# Changing a minibinder against 5-formyltetrahydrofolate cyclo-ligase

The target was 5-formyltetrahydrofolate cyclo-ligase from *Brevundimonas* sp.

Target sequence: GAVVALYRAMGSELDTDALALALARAGRRLCLPVVLQRDAPMIFRAWSPGEPLELDVAGCPAPLPLAEVLEPDVIVTPLLAFDAAGGRLGQGGGYYDRTFAARPDAIRIGFAYAGQQAPRLDLEDHDIRLHGVLAETGYTAFE

Starting binder: EFESAEDFFEYQLEQADAAIERWGYSPEAAAEARERFIENNREKLIDLYEASQTGRPPRRRRRRQ

Backbone model:
Amino acid sequence: GAVVALYRAMGSELDTDALALALARAGRRLCLPVVLQRDAPMIFRAWSPGEPLELDVAGCPAPLPLAEVLEPDVIVTPLLAFDAAGGRLGQGGGYYDRTFAARPDAIRIGFAYAGQQAPRLDLEDHDIRLHGVLAETGYTAFE
Amino acid sequence: EFESAEDFFEYQLEQADAAIERWGYSPEAAAEARERFIENNREKLIDLYEASQTGRPPRRRRRRQ
């Protein structure tokens, strides 16, 4: 089965707890991002709901360093806003942008409320767009 | 910054060992956890380091039966 990377919600980000339980019950392996070096792409470590977390170098909860490194097939990313062309406005820091650039074969899915859709985000040609967004209204593929 | 993939792996192993200690593993459990870390992660971490040096994506390794 596919390996799915989730995130631990911070601030106003859509919480992934229910999604994590549903994916685990469906037999998917899960992982969470880990910042190993500031300003570098993230890596991913295996994690299941209920397992312990520690802060990484960026201060984000992450699986313990002894956990298995995984390469996700699908990366679920938080966002502040998205648009119909798959544009994404993130929190800053650029970790997901760097991670997507380093892993072009991974499927990029935003996890957001439908109301976070904006009419148009001003993105540059080299900005990396989402393949789709999962919202309370269902999944929308972009293209 | 690391000078080699082996140095990067050794650093990650040190972090794993430190976490094993922080979480209070018995000596037997610690030895087993360390061995599993090496078995599961050595090649993956080497591949990740090498990808970071070339700008290419890390290789996806098939799971073994």
């Amino acid at each position: 089965g596919a390996v799915v990377a989730l995130y631990r919600a911070m601030g106003s980000e859509l919480d992934t707890d229910a999604l994590a339980l549903a994916l685990a019950r469906a037999g998917r392996r899960l992982c969470l991002p880990v910042v190993l070096q500031r300003d570098a792409p993230m890596i991913f470590r295996a994690w299941s709901p209920g397992e312990p977390l520690e802060l990484d170098v960026a201060g984000c909860p992450a699986p313990l360093p002894l956990a298995e490194v995984l390469e996700p097939d699908v990366i679920v990313t938080p966002l502040l806003a998205f648009d119909a062309a798959g544009g994404r406005l993130g929190q800053g820091g650029g970790y997901y942008d760097r991670t997507f650039a380093a892993r072009p074969d991974a499927i990029r899915i935003g996890f957001a409320y439908a109301g976070q859709q904006a009419p148009r985000l001003d993105l540059e040609d080299h900005d990396i767009r989402l393949h789709g967004v999962l919202a309370e209204t269902g999944y929308t593929a972009f293209e | 910054e690391f000078e080699s993939a082996e140095d990067f792996f050794e650093y990650q192993l040190e972090q794993a060992d430190a976490a094993i200690e922080r979480w209070g593993y018995s000596p037997e459990a610690a030895a087993e956890a360390r061995e599993r870390f090496i078995e599961n992660n050595r090649e993956k971490l080497i591949d990740l380091y090498e990808a970071s040096q070339t700008g290419r994506p890390p290789r996806r390794r098939r799971r073994r039966q």

Every structure and outcome described here was computed rather than measured.

## R59V/R60Q

In the presence of R59V/R60Q, predicted binding appeared diminished, so the starting binder remained the working design. Binder loop residue R60 had formed a salt bridge with target D73, which the neutral glutamine did not replace. Position 59 made no lasting contact before or after, making the lost bridge the likelier cause.

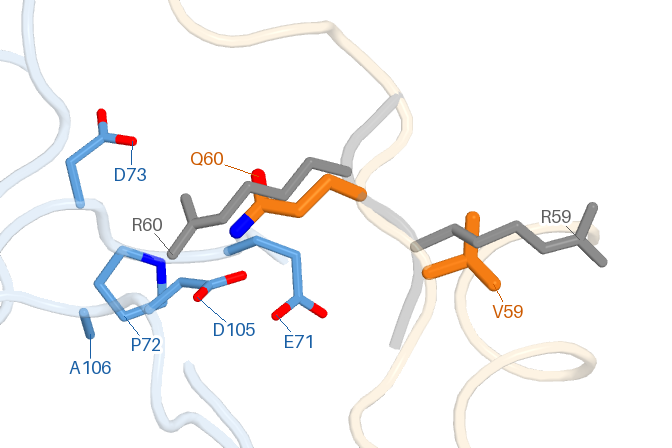
R60Q and R59V near target E71, P72, D73, D105 and A106, with old side chains gray, new ones orange and target residues blue. Here and below, any dashes link polar atoms that lie close in one sampled model; only those that persist from model to model count as bonds in the text.

## Q12M/R63Q

Carrying Q12M/R63Q, the binder was greatly impaired in predicted binding. In its first helix, Q12 had rested against target L36 and hydrogen-bonded to target R45, whereas its R63 only grazed target G1 and V3. The candidate could not be placed reliably. Methionine's poor hydrogen bonding may have mattered, though neither change was tested alone.

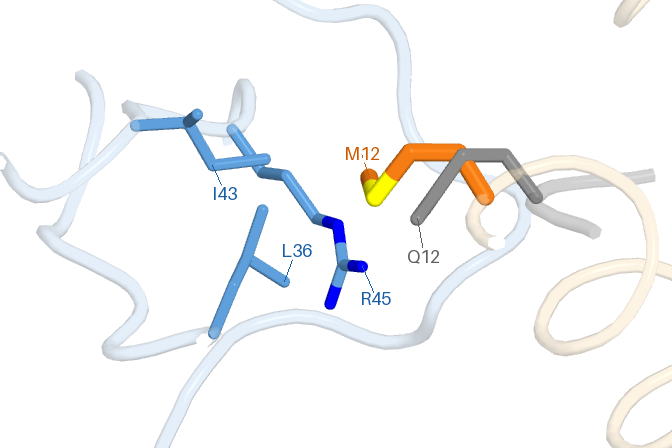
Q12M beside target L36, I43 and R45.

## R22F/R59S

Consider R22F/R59S, which sharply worsened modelled binding. R22, in the binder's first helix, had formed a salt bridge with target E54, while binder R59 had no regular partner. No dependable binding pose emerged, plausibly because phenylalanine offered the acidic side chain no opposing charge.

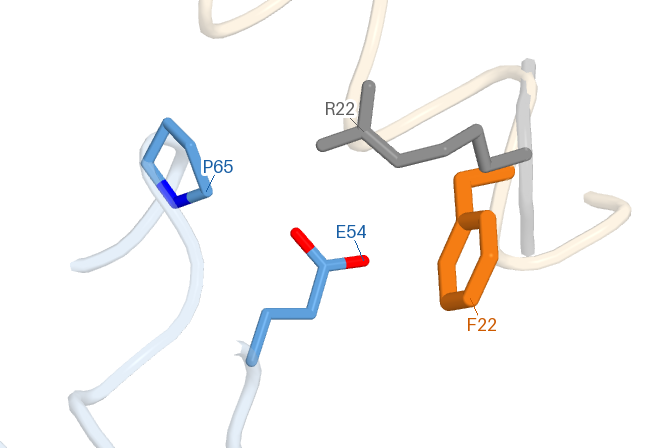
R22F laid onto the earlier pose, with target E54 and P65.

## W23R

In terms of predicted binding, W23R made the binder far inferior to the working design. This first-helix tryptophan had lain against target P52, E54 and L64 and hydrogen-bonded to E54. Arginine could in principle pair with that glutamate, but in this sequence the binder's placement became uncertain, leaving the cause unresolved.

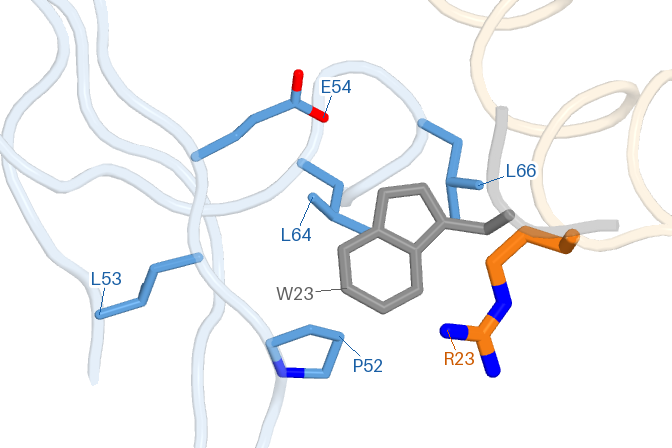
W23R among target P52, L53, E54, L64 and L66.

## A16D/L48I

With A16D/L48I present, computed binding appeared greatly diminished. Binder A16, in the first helix, had touched target L66, and binder L48, in the second, had touched target I43. The new complex was too uncertain to interpret. Either a charge beside a hydrophobic leucine or the altered branching at position 48 could have spoiled the fit.

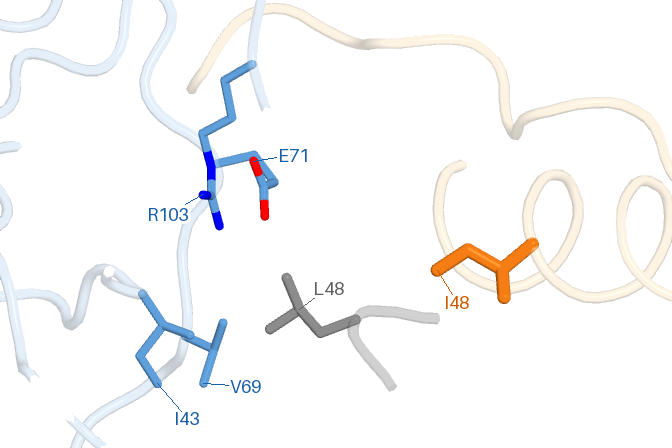
L48I overlaid on the earlier pose, with target I43, V69, E71 and R103.

## N40L

Carrying N40L, the binder was much improved in predicted binding and became the working design. Position 40, in its second helix, leaned on target E68 both before and after. Leucine may have covered the glutamate's carbon stem better or steadied the helix, since it favors helices more than asparagine does. The contacts alone did not explain the gain.

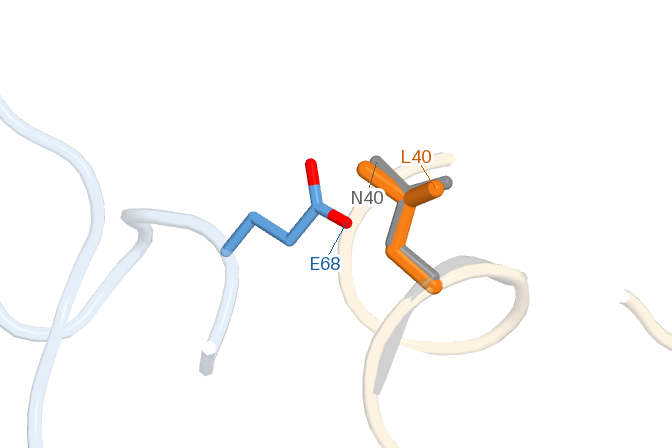
N40L beside target E68.

## R22G/P58E

Next came R22G/P58E, which severely worsened predicted binding. Binder R22 had paired with target E54, and binder loop residue P58 had rested on target E71. No reliable arrangement was found. Glycine removed a charge and may have loosened the helix, while the new glutamate may have repelled target E71.

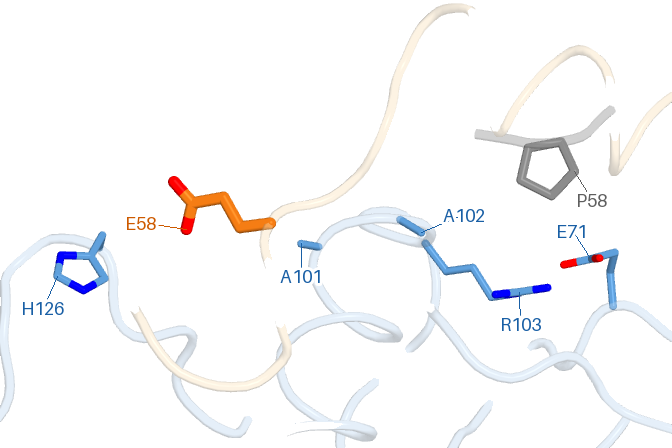
P58E laid onto the earlier pose, with target E71, A101, A102, R103 and H126.

## W23R/K44I

In modelled binding, W23R/K44I left the candidate far behind the working design. Binder W23 had contacted target P52, L64 and E54. In the binder's second helix, K44 had formed a salt bridge with target E68, touched target V69 and hydrogen-bonded to its backbone. Isoleucine's side chain could supply neither polar interaction, which may have contributed to the lack of a convincing pose.

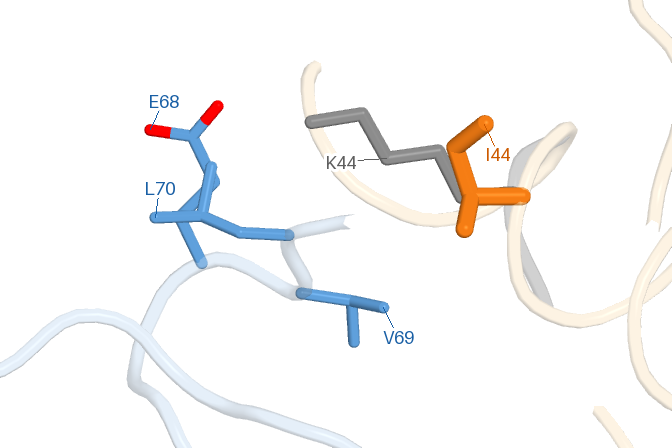
K44I overlaid on the earlier pose, with target E68, V69 and L70.

## L40F

In the presence of L40F, predicted binding appeared much weaker, and L40 was kept. Phenylalanine still met target E68, as leucine had, so no lost contact accounted for the drop. The position seemed to care about shape or size as well as hydrophobicity.

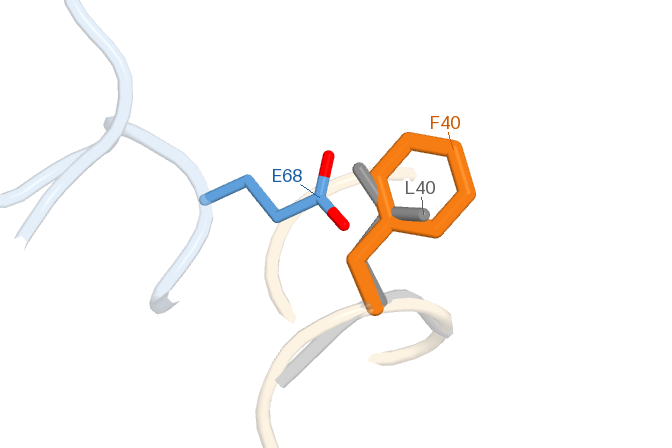
L40F beside target E68.

## Q12E/I20A

Carrying Q12E/I20A, the binder was improved in computed binding, and both changes joined N40L in the working design. Binder E12 stayed against target L36 and turned the hydrogen bond with target R45 into a salt bridge.

Further along the first helix, A20 only brushed target L66, where I20 had packed against it. Meanwhile, binder Y25 gained contact with that leucine, and binder W23 settled against target E54. The charge pair plausibly helped, but this candidate could not separate the two changes.

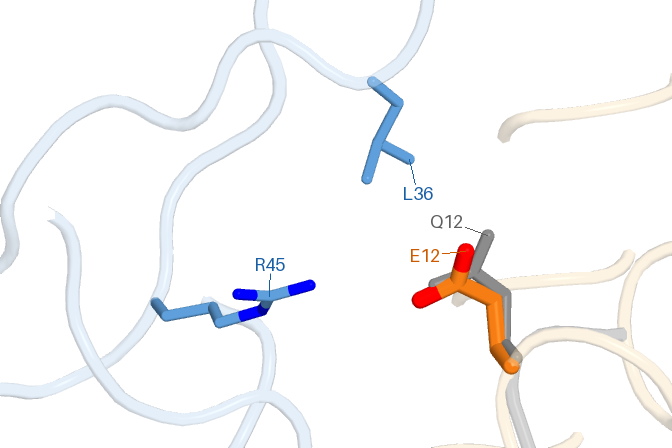
Q12E with target L36 and R45.

## E12Q/W23R

Consider E12Q/W23R, which greatly worsened predicted binding. Binder Q12 kept target L36 but lost the bridge to target R45. Binder R23 kept target P52 and L64 but did not engage E54 as tryptophan had. A new contact between binder A19 and target L66 apparently could not offset these polar losses.

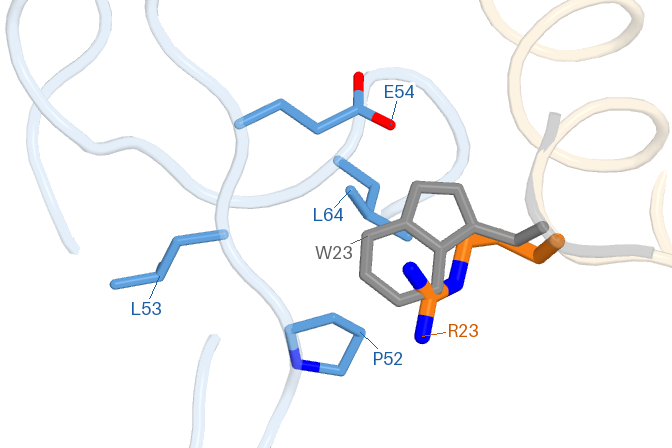
W23R with target P52, L53, E54 and L64.

## L40N/N41F

For predicted binding, L40N/N41F made the binder far inferior to the working design. It undid the favorable leucine beside target E68 and removed binder N41, which had hydrogen-bonded to the target backbone at A67 and V69 while nestling against E68 and V69. The pose became unreliable, and either the reversion or a bulky ring unable to make those bonds could have been responsible.

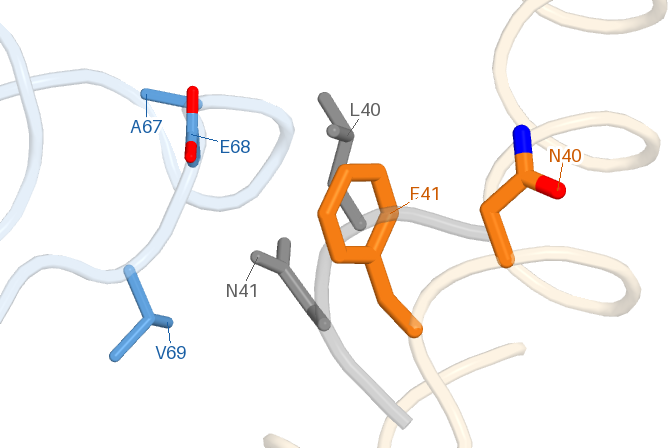
N41F and L40N laid onto the earlier pose, with target A67, E68 and V69.

## E12R/A20P

With E12R/A20P present, modelled binding appeared sharply reduced. Binder E12 had paired with target R45, and binder A20 had lightly touched target L66. The candidate found no trustworthy placement. Arginine would have faced a like charge, and proline could have disrupted the first helix.

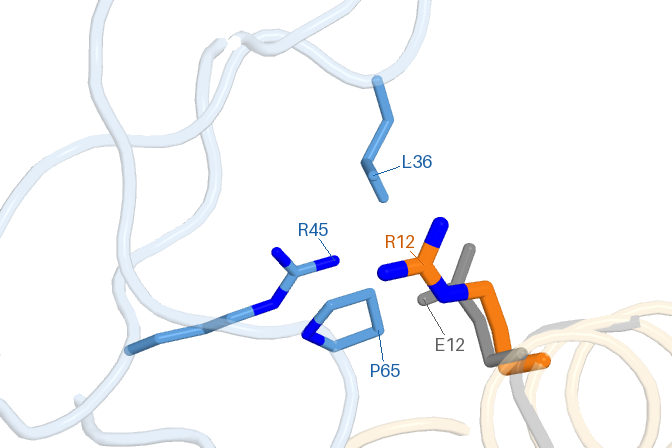
E12R overlaid on the earlier pose, with target L36, R45 and P65.

## A16V/W23R

Carrying A16V/W23R, the binder was heavily impaired in predicted binding. Binder A16 had sat against target L66, and binder W23 against target P52, E54 and L64, but the new contacts could not be established. Valine may have crowded the site, although W23R had already fared poorly without it.

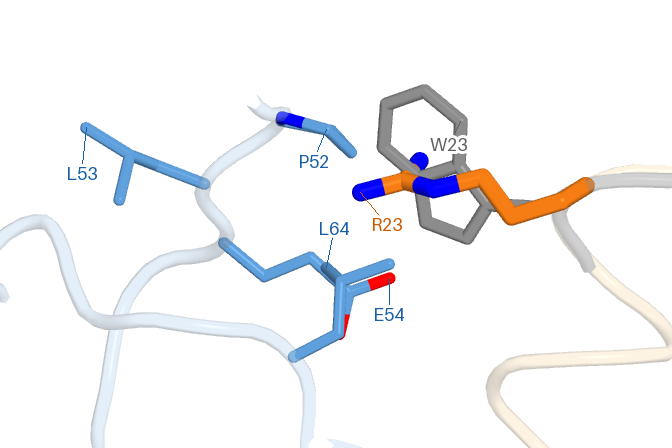
W23R laid onto the earlier pose, with target P52, L53, E54 and L64.

## R22F

Take R22F alone, which greatly worsened computed binding. It removed the binder arginine that paired with target E54 and left no well-defined complex. With no accompanying change, this was the clearest sign that the salt bridge from position 22 mattered.

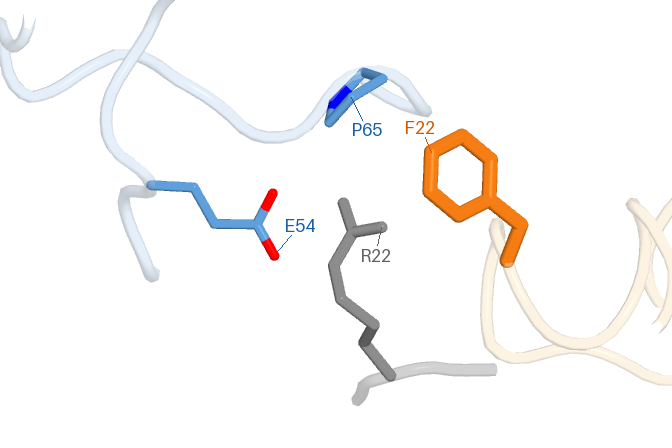
R22F overlaid on the earlier pose, with target E54 and P65.

## E12Q

In terms of predicted binding, E12Q made the binder inferior to the working design. Glutamine still lay against target L36 but no longer engaged target R45. Because the two side chains are similar in size, this isolated reversion suggested that the negative charge of E12 was useful.

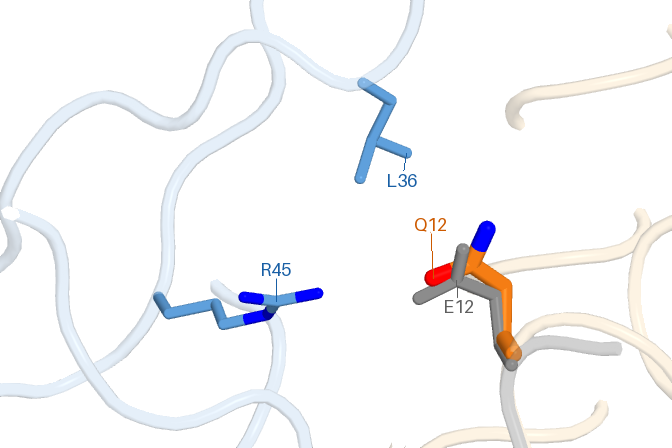
E12Q with target L36 and R45.

## A19Q/N41V

In the presence of A19Q/N41V, predicted binding fell steeply. A19, in the binder's first helix, had touched target P65, and binder N41 had held the target backbone at A67 and V69. No credible pose remained. Glutamine may have been too large, and valine, like phenylalanine before it, lacked asparagine's hydrogen-bonding amide.

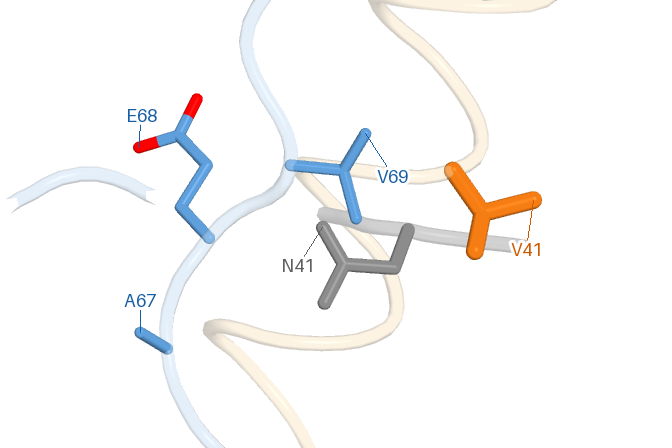
N41V laid onto the earlier pose, with target A67, E68 and V69.

## W23R/R61F

Carrying W23R/R61F, the binder was improved in predicted binding, and both changes entered the working design. This time binder R23 kept target P52 and L64 and formed a salt bridge with E54, its carbon stem presumably doing the packing. Binder A19 and A20 also gained packing against target L66, as did binder P58 against target R103.

Binder loop position 61 had no lasting target contact as either arginine or phenylalanine. The contacts therefore did not reveal why W23R fared well in this company, and neither change could take sole credit.

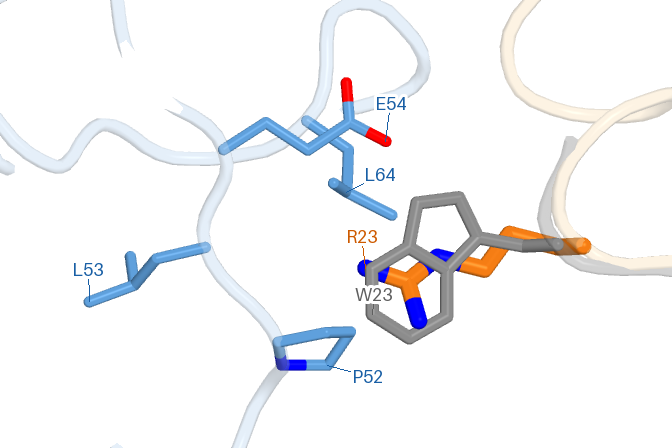
W23R among target P52, L53, E54 and L64.

## L48E

Consider L48E, which greatly worsened modelled binding and was not kept. Binder E48 still touched target I43 and added a salt bridge with target R103. However, binder A20, P57 and P58 lost their packing against target L66, P104 and E71, respectively. The new bridge apparently did not repay those losses or the cost of placing a charge beside a hydrophobic residue.

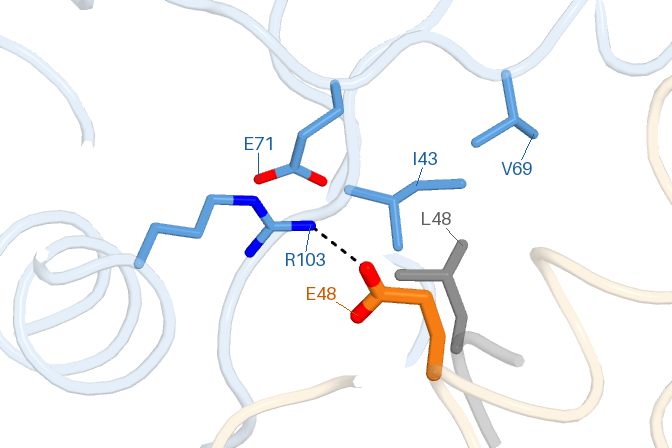
L48E with target I43, V69, E71 and R103.

## Q12E/I20A/W23R/N40L/R61F

The best design overall carried these five changes. Its predicted binding was far better than that of the starting binder, and its interface was modelled with confidence.

Final binder: EFESAEDFFEYELEQADAAAERRGYSPEAAAEARERFIELNREKLIDLYEASQTGRPPRRFRRRQ

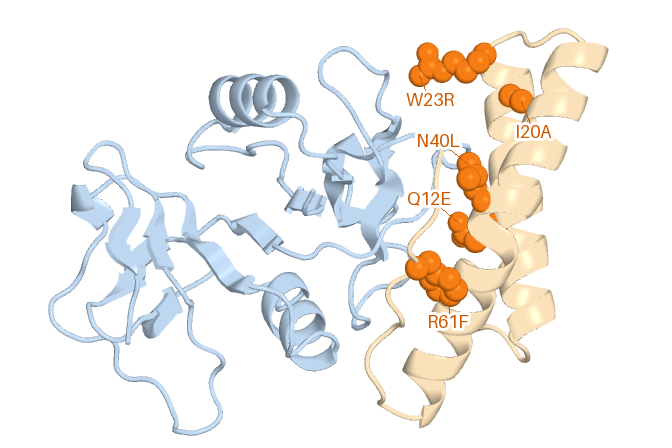
The whole final complex, with the target pale blue, the binder pale orange and side chains that differ from the start as orange spheres.

## What this target wants from a binder

The predictions favored matched charges: glutamate at binder position 12 for target R45, and arginine at 22 for target E54. Paired changes also supported keeping binder K44 for target E68 and binder R60 for target D73. At binder position 23, tryptophan or arginine could reach target P52, L64 and E54, but arginine was favored only in the candidate that also carried R61F.

Along the target loop from P65 to V69, the favored binder presented small alanines at 16, 19 and 20, aromatic Y25 and F37 against target L66, leucine at 40, and asparagine at 41 for backbone hydrogen bonds. Binder F8, L45 and L48 supplied hydrophobic cover for target L36, V69 and I43, respectively.

The predictions disfavored phenylalanine at binder position 22 or 40 and glutamate at 48, even though that glutamate made a salt bridge. Less directly, they argued against larger residues at 16 or 19, hydrophobic replacements at 41 or 44, and glycine or proline within the first helix.